Researcher: This site on the archaeal ribosomal protein uL1 mixes charged side chains with glycine, alanine and proline, so a nanobody has to satisfy the charges while fitting a surface with little to grip.

The target sequence is: MQASTIASWVISLLRTLSSKLLEAIDAAKKSPSRNFVQSVELIVNVKDVDLTKPENRFTETIELPHGLGKKRRKICVIASGDLALRAERLQLVDKVLGKEDLEALVGNKRMAKKLAGKYDYFIVDPSMMGMAAKALGAALGARGKAPVPIPPGMELEKLVEKYSRSVTVRLRKGPMLGCIIGTEDMDSKALAENAEAVIARIVEKLEKRFRNVASIYVKKTMGEPVRVGIEEK

The starting nanobody is: EVQLVESGGGLVQAGGSLRLSCAASGSSLFFPESRWYRQAPGKQRELVASIESDGETYYVDSVKGRFTISRDNAENTLYLQMNSLKPEDTAVYYCWDKIWYYGLAKYWGQGTQVTVSS

The two are predicted to dock like this:
């Protein structure tokens, strides 16, 4: 399969989708304002996928090219010693769990679920991965939140910054995927490009690619969904 | 670095039982998902069972009620308990693990032969 041939055809398809996303985002932004900055949400429905087979399910994390605007992901770092001290000084880190914290969580399913729900991403010192898995693994797995081991040589701040602007989509038993793509104060083109990045990743994971997409919607948190025009041939 | 080693295969009479094991080498491993596959002579490899880190399982219809997948995370070992074996279960069985180590990667075992005689 030739990359240049696919790129030409794919570029034409993406340009059409980009125009339709921009239209839908502009329409979604017209829904009434509230006393808070609303998220802009992307909803993708799939078709012709046998979701009873685990091979057809997936979880994908995407770093958004334009970030999330006035929102960011909540990050928990699992570390001890010097690395924990470094993590505590980072404004983008919302929680640091040490060895004693993990030990207290073992066998405490209620607290493990609470923590797993509270933070969007868990960045883990590799030396603590086994303890983190024992304490939080079931709760994280149920939510599709695989812990992120710090790669050798990777600066913690850089990894935290990446995940602070990332979103995660899951296709499990139901044929719908959703995530935020930013906030309503962001430029509509930036939101469209964020949506394109997410849609491209979803389509890449589907066996029939775009043919498995039934519909796409965008909405503000409290607004009505706006359908993105994706004409089937 | 991470290696998967299956064991527990062999020859068994119809109606008998076998327990397959798949041990992962290494420490500080997290297993978001594990699977057993099998491939009978002349046939395509098929998914037999899977288990996710939250304990959710899947079984292909032909083994449901007879096979049980489980995982011991303390021992980094995946199991397949196979009861009421039939000649149709004869195949090479492969374990498959998605593992967090220094990144997320998928690993295959080398396979273990299961032969069920009538």
């Amino acid at each position: 399969m030739q990359a240049s041939t696919i790129a030409s055809w794919v570029i034409s398809l993406l340009r059409t989708l980009s125009s339709k996303l921009l239209e839908a985002i502009d329409a979604a932004k017209k829904s009434p304002s509230r006393n808070f900055v609303q998220s802009v949400e992307l909803i993708v429905n799939v078709k012709d996928v046998d979701l009873t087979k685990p091979e057809n399910r997936f979880t994908e994390t995407i770093e958004l090219p334009h970030g999330l605007g006035k929102k960011r992901r909540k990050i928990c770092v699992i570390a001890s010693g010097d690395l924990a001290l470094r993590a505590e000084r980072l404004q983008l880190v919302d929680k640091v769990l040490g060895k004693e914290d993990l030990e207290a969580l073992v066998g405490n399913k209620r607290m493990a679920k609470k923590l797993a729900g509270k933070y969007d991403y868990f960045i883990v010192d590799p030396s603590m991965m086994g303890m983190a898995a024992k304490a939080l693994g079931a709760a994280l797995g149920a939510r599709g939140k695989a812990p992120v081991p710090i790669p050798p040589g990777m600066e913690l701040e850089k990894l935290v910054e990446k995940y602070s602007r990332s979103v995660t989509v899951r296709l499990r038993k139901g044929p719908m995927l959703g995530c935020i793509i930013g906030t309503e104060d962001m430029d509509s083109k930036a939101l469209a490009e964020n949506a394109e990045a997410v849609i491209a990743r979803i389509v890449e994971k589907l066996e029939k690619r775009f043919r498995n997409v039934a519909s796409i919607y965008v909405k503000k948190t409290m607004g009505e969904p706006v359908r993105v025009g994706i004409e089937e041939k | 670095e991470v290696q998967l080693v299956e064991s527990g295969g062999g020859l068994v009479q119809a109606g008998g039982s076998l327990r397959l094991s798949c041990a992962a080498s290494g420490s500080s491993l997290f297993f978001p998902e594990s699977r057993w596959y099998r491939q009978a002579p002349g046939k395509q490899r098929e998914l037999v069972a899977s288990i996710e880190s939250d304990g959710e399982t899947y079984y292909v219809d032909s083994v449901k009620g007879r096979f049980t997948i489980s995982r011991d995370n303390a021992e980094n070992t995946l199991y397949l308990q196979m009861n009421s074996l039939k000649p149709e279960d004869t195949a090479v069985y492969y374990c498959w693990d998605k593992i967090w180590y220094y990144g997320l990667a998928k690993y295959w075992g080398q396979g273990t032969q299961v032969t069920v005689s009538s």

Modeller: The structures and binding outcomes here all come from computer prediction, and none is measured. Numbering runs sequentially along each chain, with no antibody scheme.

Researcher: Would S to Y at position 28, with R to Y at position 35, make the binder better?

Modeller: Probably not; predicted binding is worse. In CDR1, S28 only grazes the target's P126, M129 and G130, while the binder's R35 rests against target E55. The variant has no reliable pose, so I can't describe new contacts or divide the blame. The starting design remains our template, the best design so far.

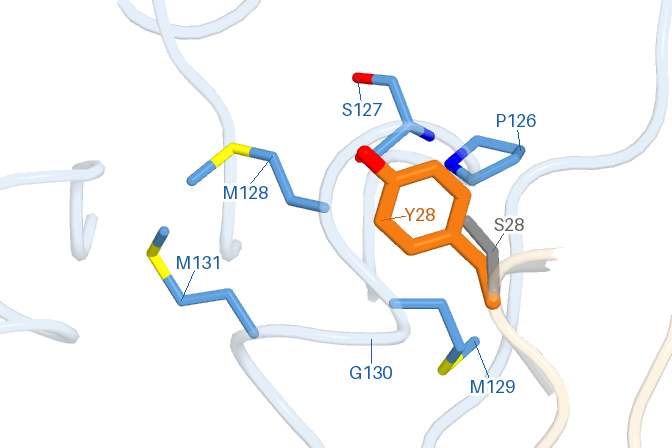
S to Y at position 28, overlaid on the earlier pose near target P126, M129 and G130, with the old side chain gray, the new orange and the target blue. In every panel, a dashed line is a polar contact in that particular model; the description keeps to bonds found in a majority of the models.

Researcher: Any binding benefit from W to S at position 100 with L to H at position 104?

Modeller: Yes, a predicted benefit. In CDR3, W100 lies against target A146 and P149, whereas serine just brushes A146 and P147. Neither residue at binder position 104 makes a steady contact. The pose shifts: binder Y102 leaves target P126, binder F31 meets target G137, and binder S53 hydrogen-bonds to the backbone of target G141. Losing the bulky tryptophan may let the loops settle, though the pair doesn't isolate that. Both substitutions enter the template.

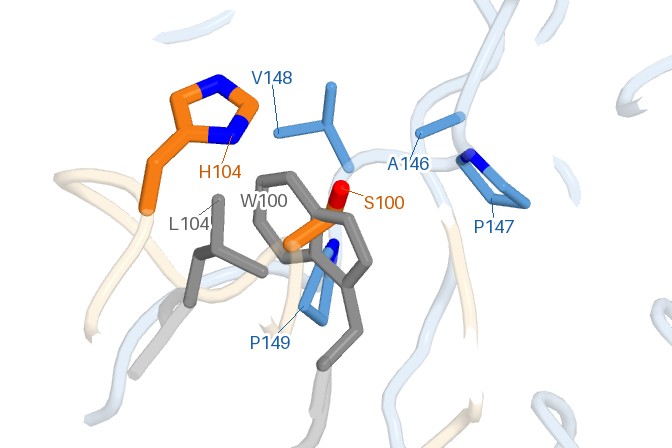
W to S at position 100 and L to H at position 104, with target A146 through P149.

Researcher: Is P to F at position 32 something I'd regret ordering, binding-wise?

Modeller: No, it's predicted to improve binding. This CDR1 proline has no lasting contact, but phenylalanine lies against target K145 and A146, and the binder's F31 gains target A133. The ring plausibly covers nonpolar surface that proline can't reach. It carries forward.

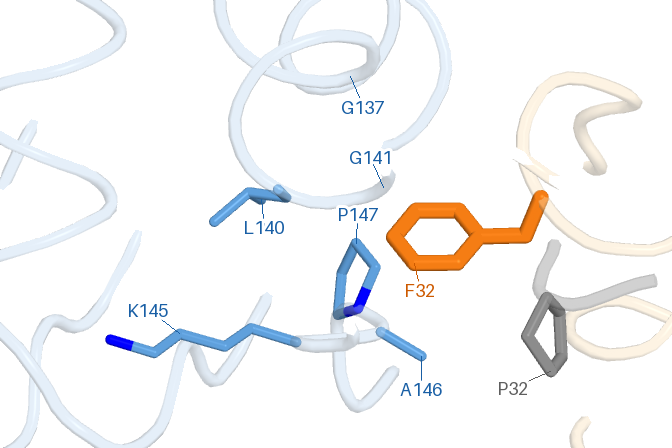
P to F at position 32, near target K145, A146 and P147.

Researcher: Is the variant with only R to Y at position 35 an improvement over the template?

Modeller: No, it's predicted to be a large step backward. The CDR1 arginine sits against target E55, and with tyrosine no dependable pose emerges. I infer that a flexible, positive side chain suits that glutamate better than a rigid, neutral ring, which may also account for the first variant.

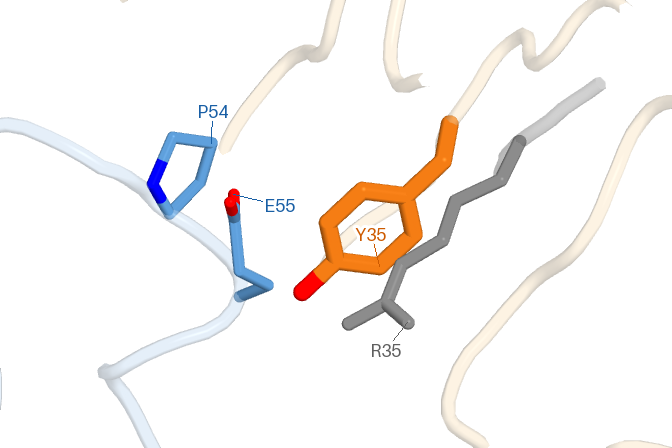
R to Y at position 35, beside target P54 and E55.

Researcher: Should I expect E to D at position 56, with Y to L at position 102, to leave binding intact or change it?

Modeller: Expect a change for the better. At CDR2 position 56, either acid forms a salt bridge with target K173. In CDR3, Y102 has no steady partner, while leucine nestles against target T61 and Y163 and hydrogen-bonds to Y163 through its backbone. The pose shifts too, with binder F30 covering target M129, A133 and G137 as binder L29 and F31 give up contacts there. Leucine looks the likelier contributor, but it isn't tested alone. Both join the template.

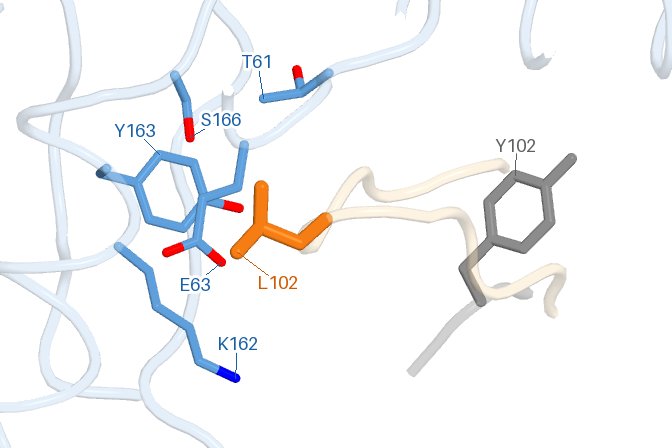
Y to L at position 102 near target T61 and Y163, with the old binder overlaid on the new pose.

Researcher: Does S to A at position 100, with Y to N at position 101, help or hurt?

Modeller: It hurts predicted binding. In CDR3, S100 skims target T59, P147 and V148, and the binder's Y101 leans on target V148 and P151. Neither replacement holds a contact. The binder moves and gains some contacts elsewhere, but its F30 loses target M129, A133 and G137. Small, polar asparagine probably suits valine and proline poorly, although the missing serine hydroxyl could matter too.

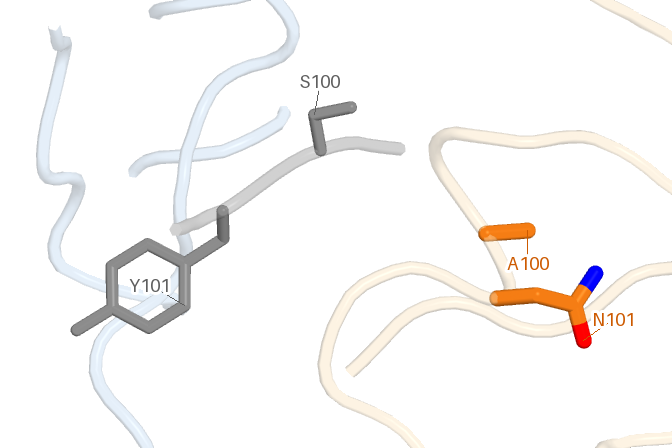
S to A at position 100 and Y to N at position 101, with the old binder overlaid on the new pose.

Researcher: Would E to R at position 52 make the binder better?

Modeller: Probably not; it looks far worse in the prediction. This CDR2 glutamate forms salt bridges with target R57 and R172, and the arginine variant finds no convincing pose. Reversing the charge presumably turns attraction into repulsion.

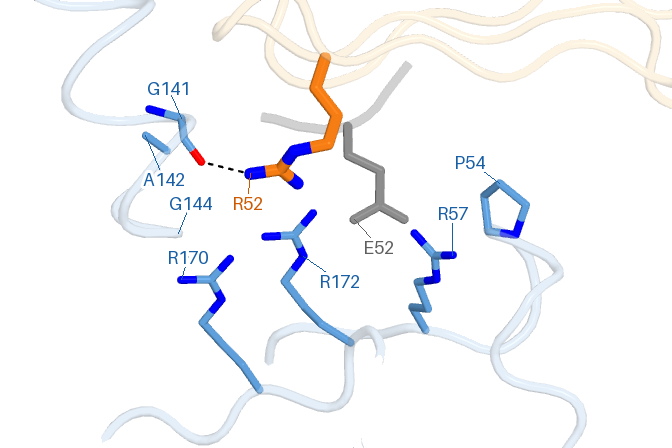
E to R at position 52, near target R57, R170 and R172.

Researcher: Any binding benefit from F to M at position 32 with Y to H at position 58?

Modeller: None. It's a large predicted liability. In CDR1, F32 spans target G141 and G144 through P147, while methionine keeps only G144 and A146. In CDR2, histidine preserves the tyrosine's contact with target P54 and adds a hydrogen bond to the backbone of target T52. Meanwhile, the binder's framework loses Y37's hydrogen bond and L47's packing with target E55. A flat ring may cover the glycine-rich stretch better than a flexible chain, but either substitution could be responsible.

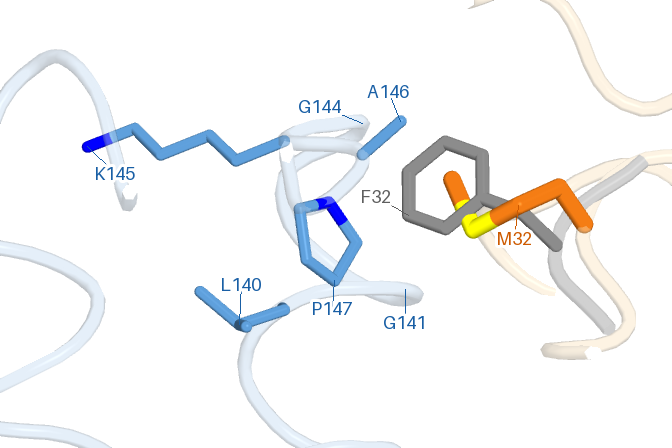
F to M at position 32, with target G141 and G144 through P147.

Researcher: Would I regret ordering S to Y at position 53?

Modeller: Not really; predicted binding is about the same. The CDR2 serine touches target G141 and hydrogen-bonds to its backbone. Tyrosine instead reaches target R143, G144, R170 and R172, hydrogen-bonding to R170. The binder's F30 and F32 also exchange some partners. Gains and losses seem to cancel, and the template keeps serine.

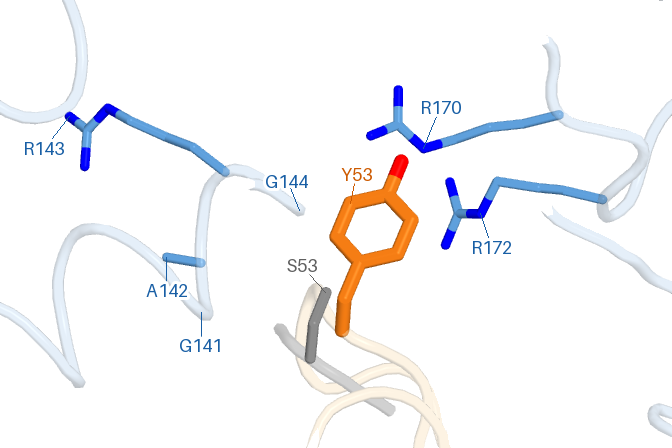
S to Y at position 53, among target G141, R143, R170 and R172.

Researcher: Is the variant with E to T at position 52 and Y to A at position 58 an improvement over the template?

Modeller: No, modelled binding takes a large step backward. These CDR2 substitutions remove both the charge that pairs with target R57 and R172 and the ring resting on target P54. No trustworthy pose remains. The result fits a need for the acid, as the arginine variant suggests, but the ring's share is unresolved.

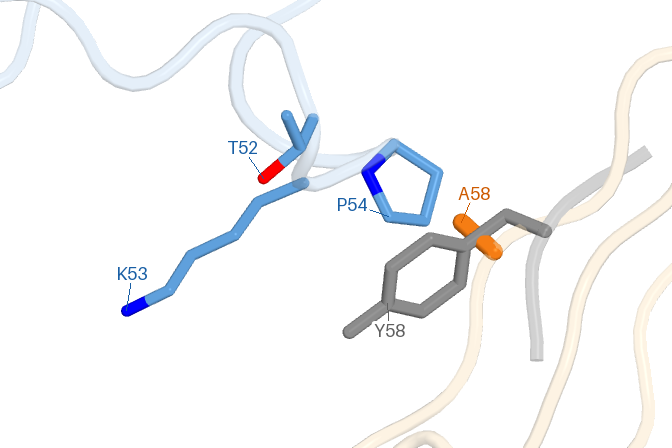
Y to A at position 58, beside target T52, K53 and P54.

Researcher: Should I expect S to A at position 100, with Y to D at position 101, to leave binding intact or change it?

Modeller: Expect a change for the worse. As with asparagine, the tyrosine's packing against target V148 and P151 disappears, and neither new CDR3 residue has a steady partner. The pose shifts, again pulling binder F30 off its patch. That suggests the trouble goes beyond the added charge, though both variants contain A100, so I can't blame position 101 alone.

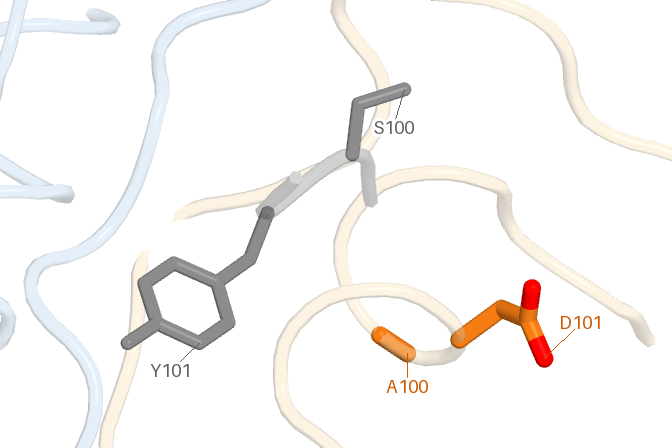
S to A at position 100 and Y to D at position 101, with the old binder overlaid on the new pose.

Researcher: Does H to G at position 104 help or hurt?

Modeller: It helps, according to the prediction. The CDR3 histidine touches and hydrogen-bonds to target E60, whereas glycine has no stable contact. Elsewhere, binder E33 gains a hydrogen bond to target T59. Those contacts don't readily explain the gain; perhaps glycine lets the loop adopt a more comfortable backbone shape. This variant becomes the template.

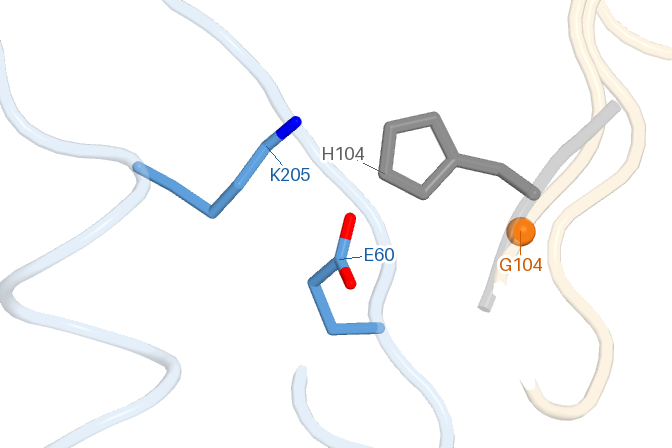
H to G at position 104, with target E60 and K205.

Researcher: Would S to W at position 100, restoring the original residue, make the binder better?

Modeller: Probably not; modelled binding is worse. The CDR3 serine now sits against target T59 and makes a backbone hydrogen bond to target T61. Tryptophan touches target T59 and A146 but lacks that bond. Binder E33 loses its bond to target T59, and binder K98 loses its salt bridge with target E60, although it also escapes the like charge of target K205. The larger side chain seems to disrupt a close polar fit.

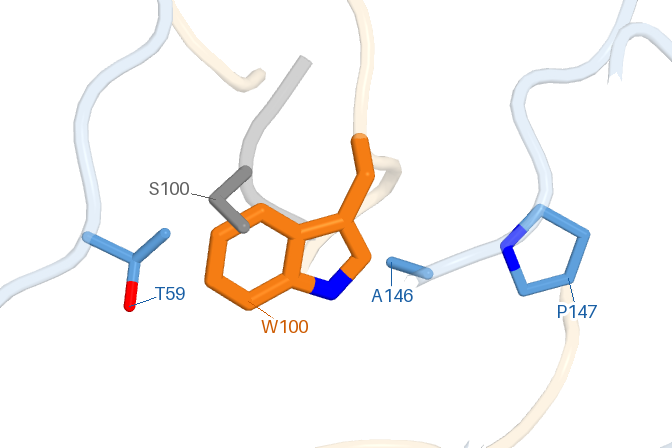
S to W at position 100, near target T59, A146 and P147.

Researcher: Any binding benefit from L to V at position 29 with S to Y at position 53?

Modeller: No predicted benefit, and no real harm. Leucine and valine in CDR1 both merely graze target M129. The CDR2 tyrosine again trades target G141 for G144 and the nearby arginines, this time hydrogen-bonding to R172. Binder F30 swaps target M129 and A133 for G141 and A146. It looks like another even exchange, and the template stands.

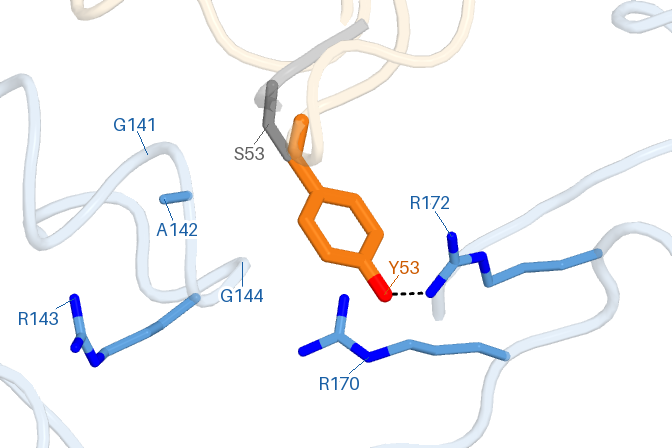
S to Y at position 53, with target G141, G144, R170 and R172.

Researcher: Is S to N at position 53 something I'd regret ordering?

Modeller: Probably; predicted binding gets worse. Asparagine keeps the serine's contacts with target G141 and adds hydrogen bonds to target R170 and R172. Nearby in CDR2, D56 gains packing against target K173, but the binder's D54 loses its backbone-to-backbone bond with target G141. That loss may outweigh the additions. Size alone is an unlikely cause, since tyrosine is tolerated.

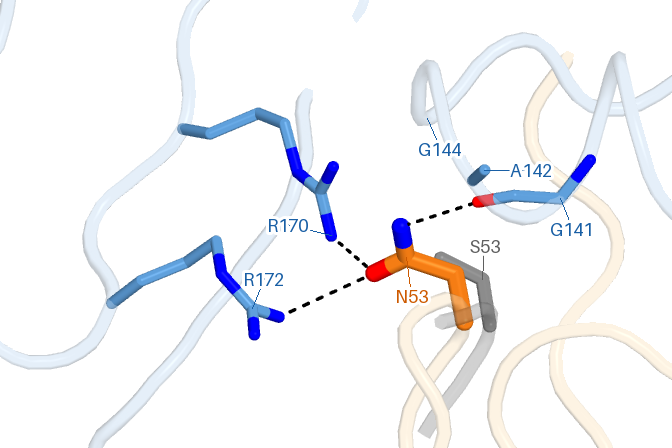
S to N at position 53, near target G141, R170 and R172.

Researcher: Which design comes out best overall?

Modeller: The template carrying F32, D56, S100, L102 and G104. It's predicted to bind far better than the start, with moderate confidence in the modelled interface.

Its sequence is: EVQLVESGGGLVQAGGSLRLSCAASGSSLFFFESRWYRQAPGKQRELVASIESDGDTYYVDSVKGRFTISRDNAENTLYLQMNSLKPEDTAVYYCWDKISYLGGAKYWGQGTQVTVSS

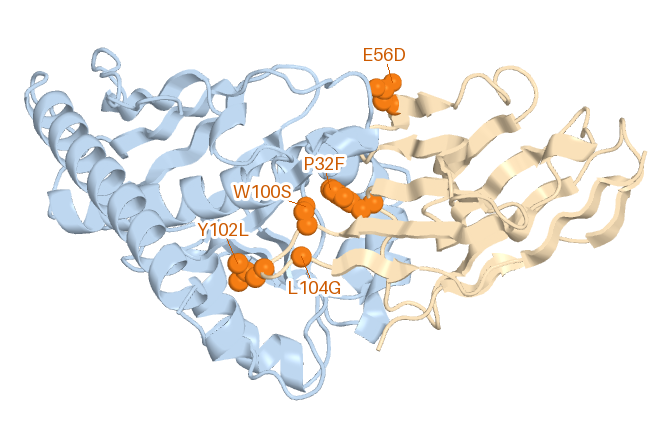
The whole final complex, with the target pale blue, the binder pale orange and the side chains that differ from the start as orange spheres.

Researcher: So what does this target want from a binder?

Modeller: The predictions favor acids in CDR2 facing the target's basic residues: binder E52 with target R57 and R172, binder D54 with target R172, and binder D56 with target K173. Around target P54 and E55, they favor keeping the binder's R35, supported by Y37, L47 and Y58. In CDR1, aromatic F30 and F32 cover the target's surface around A133, G137 and A146.

In CDR3, the favored combination has small residues at 100 and 104, with tyrosine at 101 against target V148 and leucine at 102 against target Y163. Binder position 53 accepts serine or tyrosine.

The predictions argue against giving the binder arginine at 52, tyrosine at 35, tryptophan at 100 or asparagine at 53. They also discourage replacing its F32, Y58 or Y101, though those losses are seen only in paired substitutions. Extra hydrogen bonds alone are a poor guide here, so check what each substitution costs its neighbours.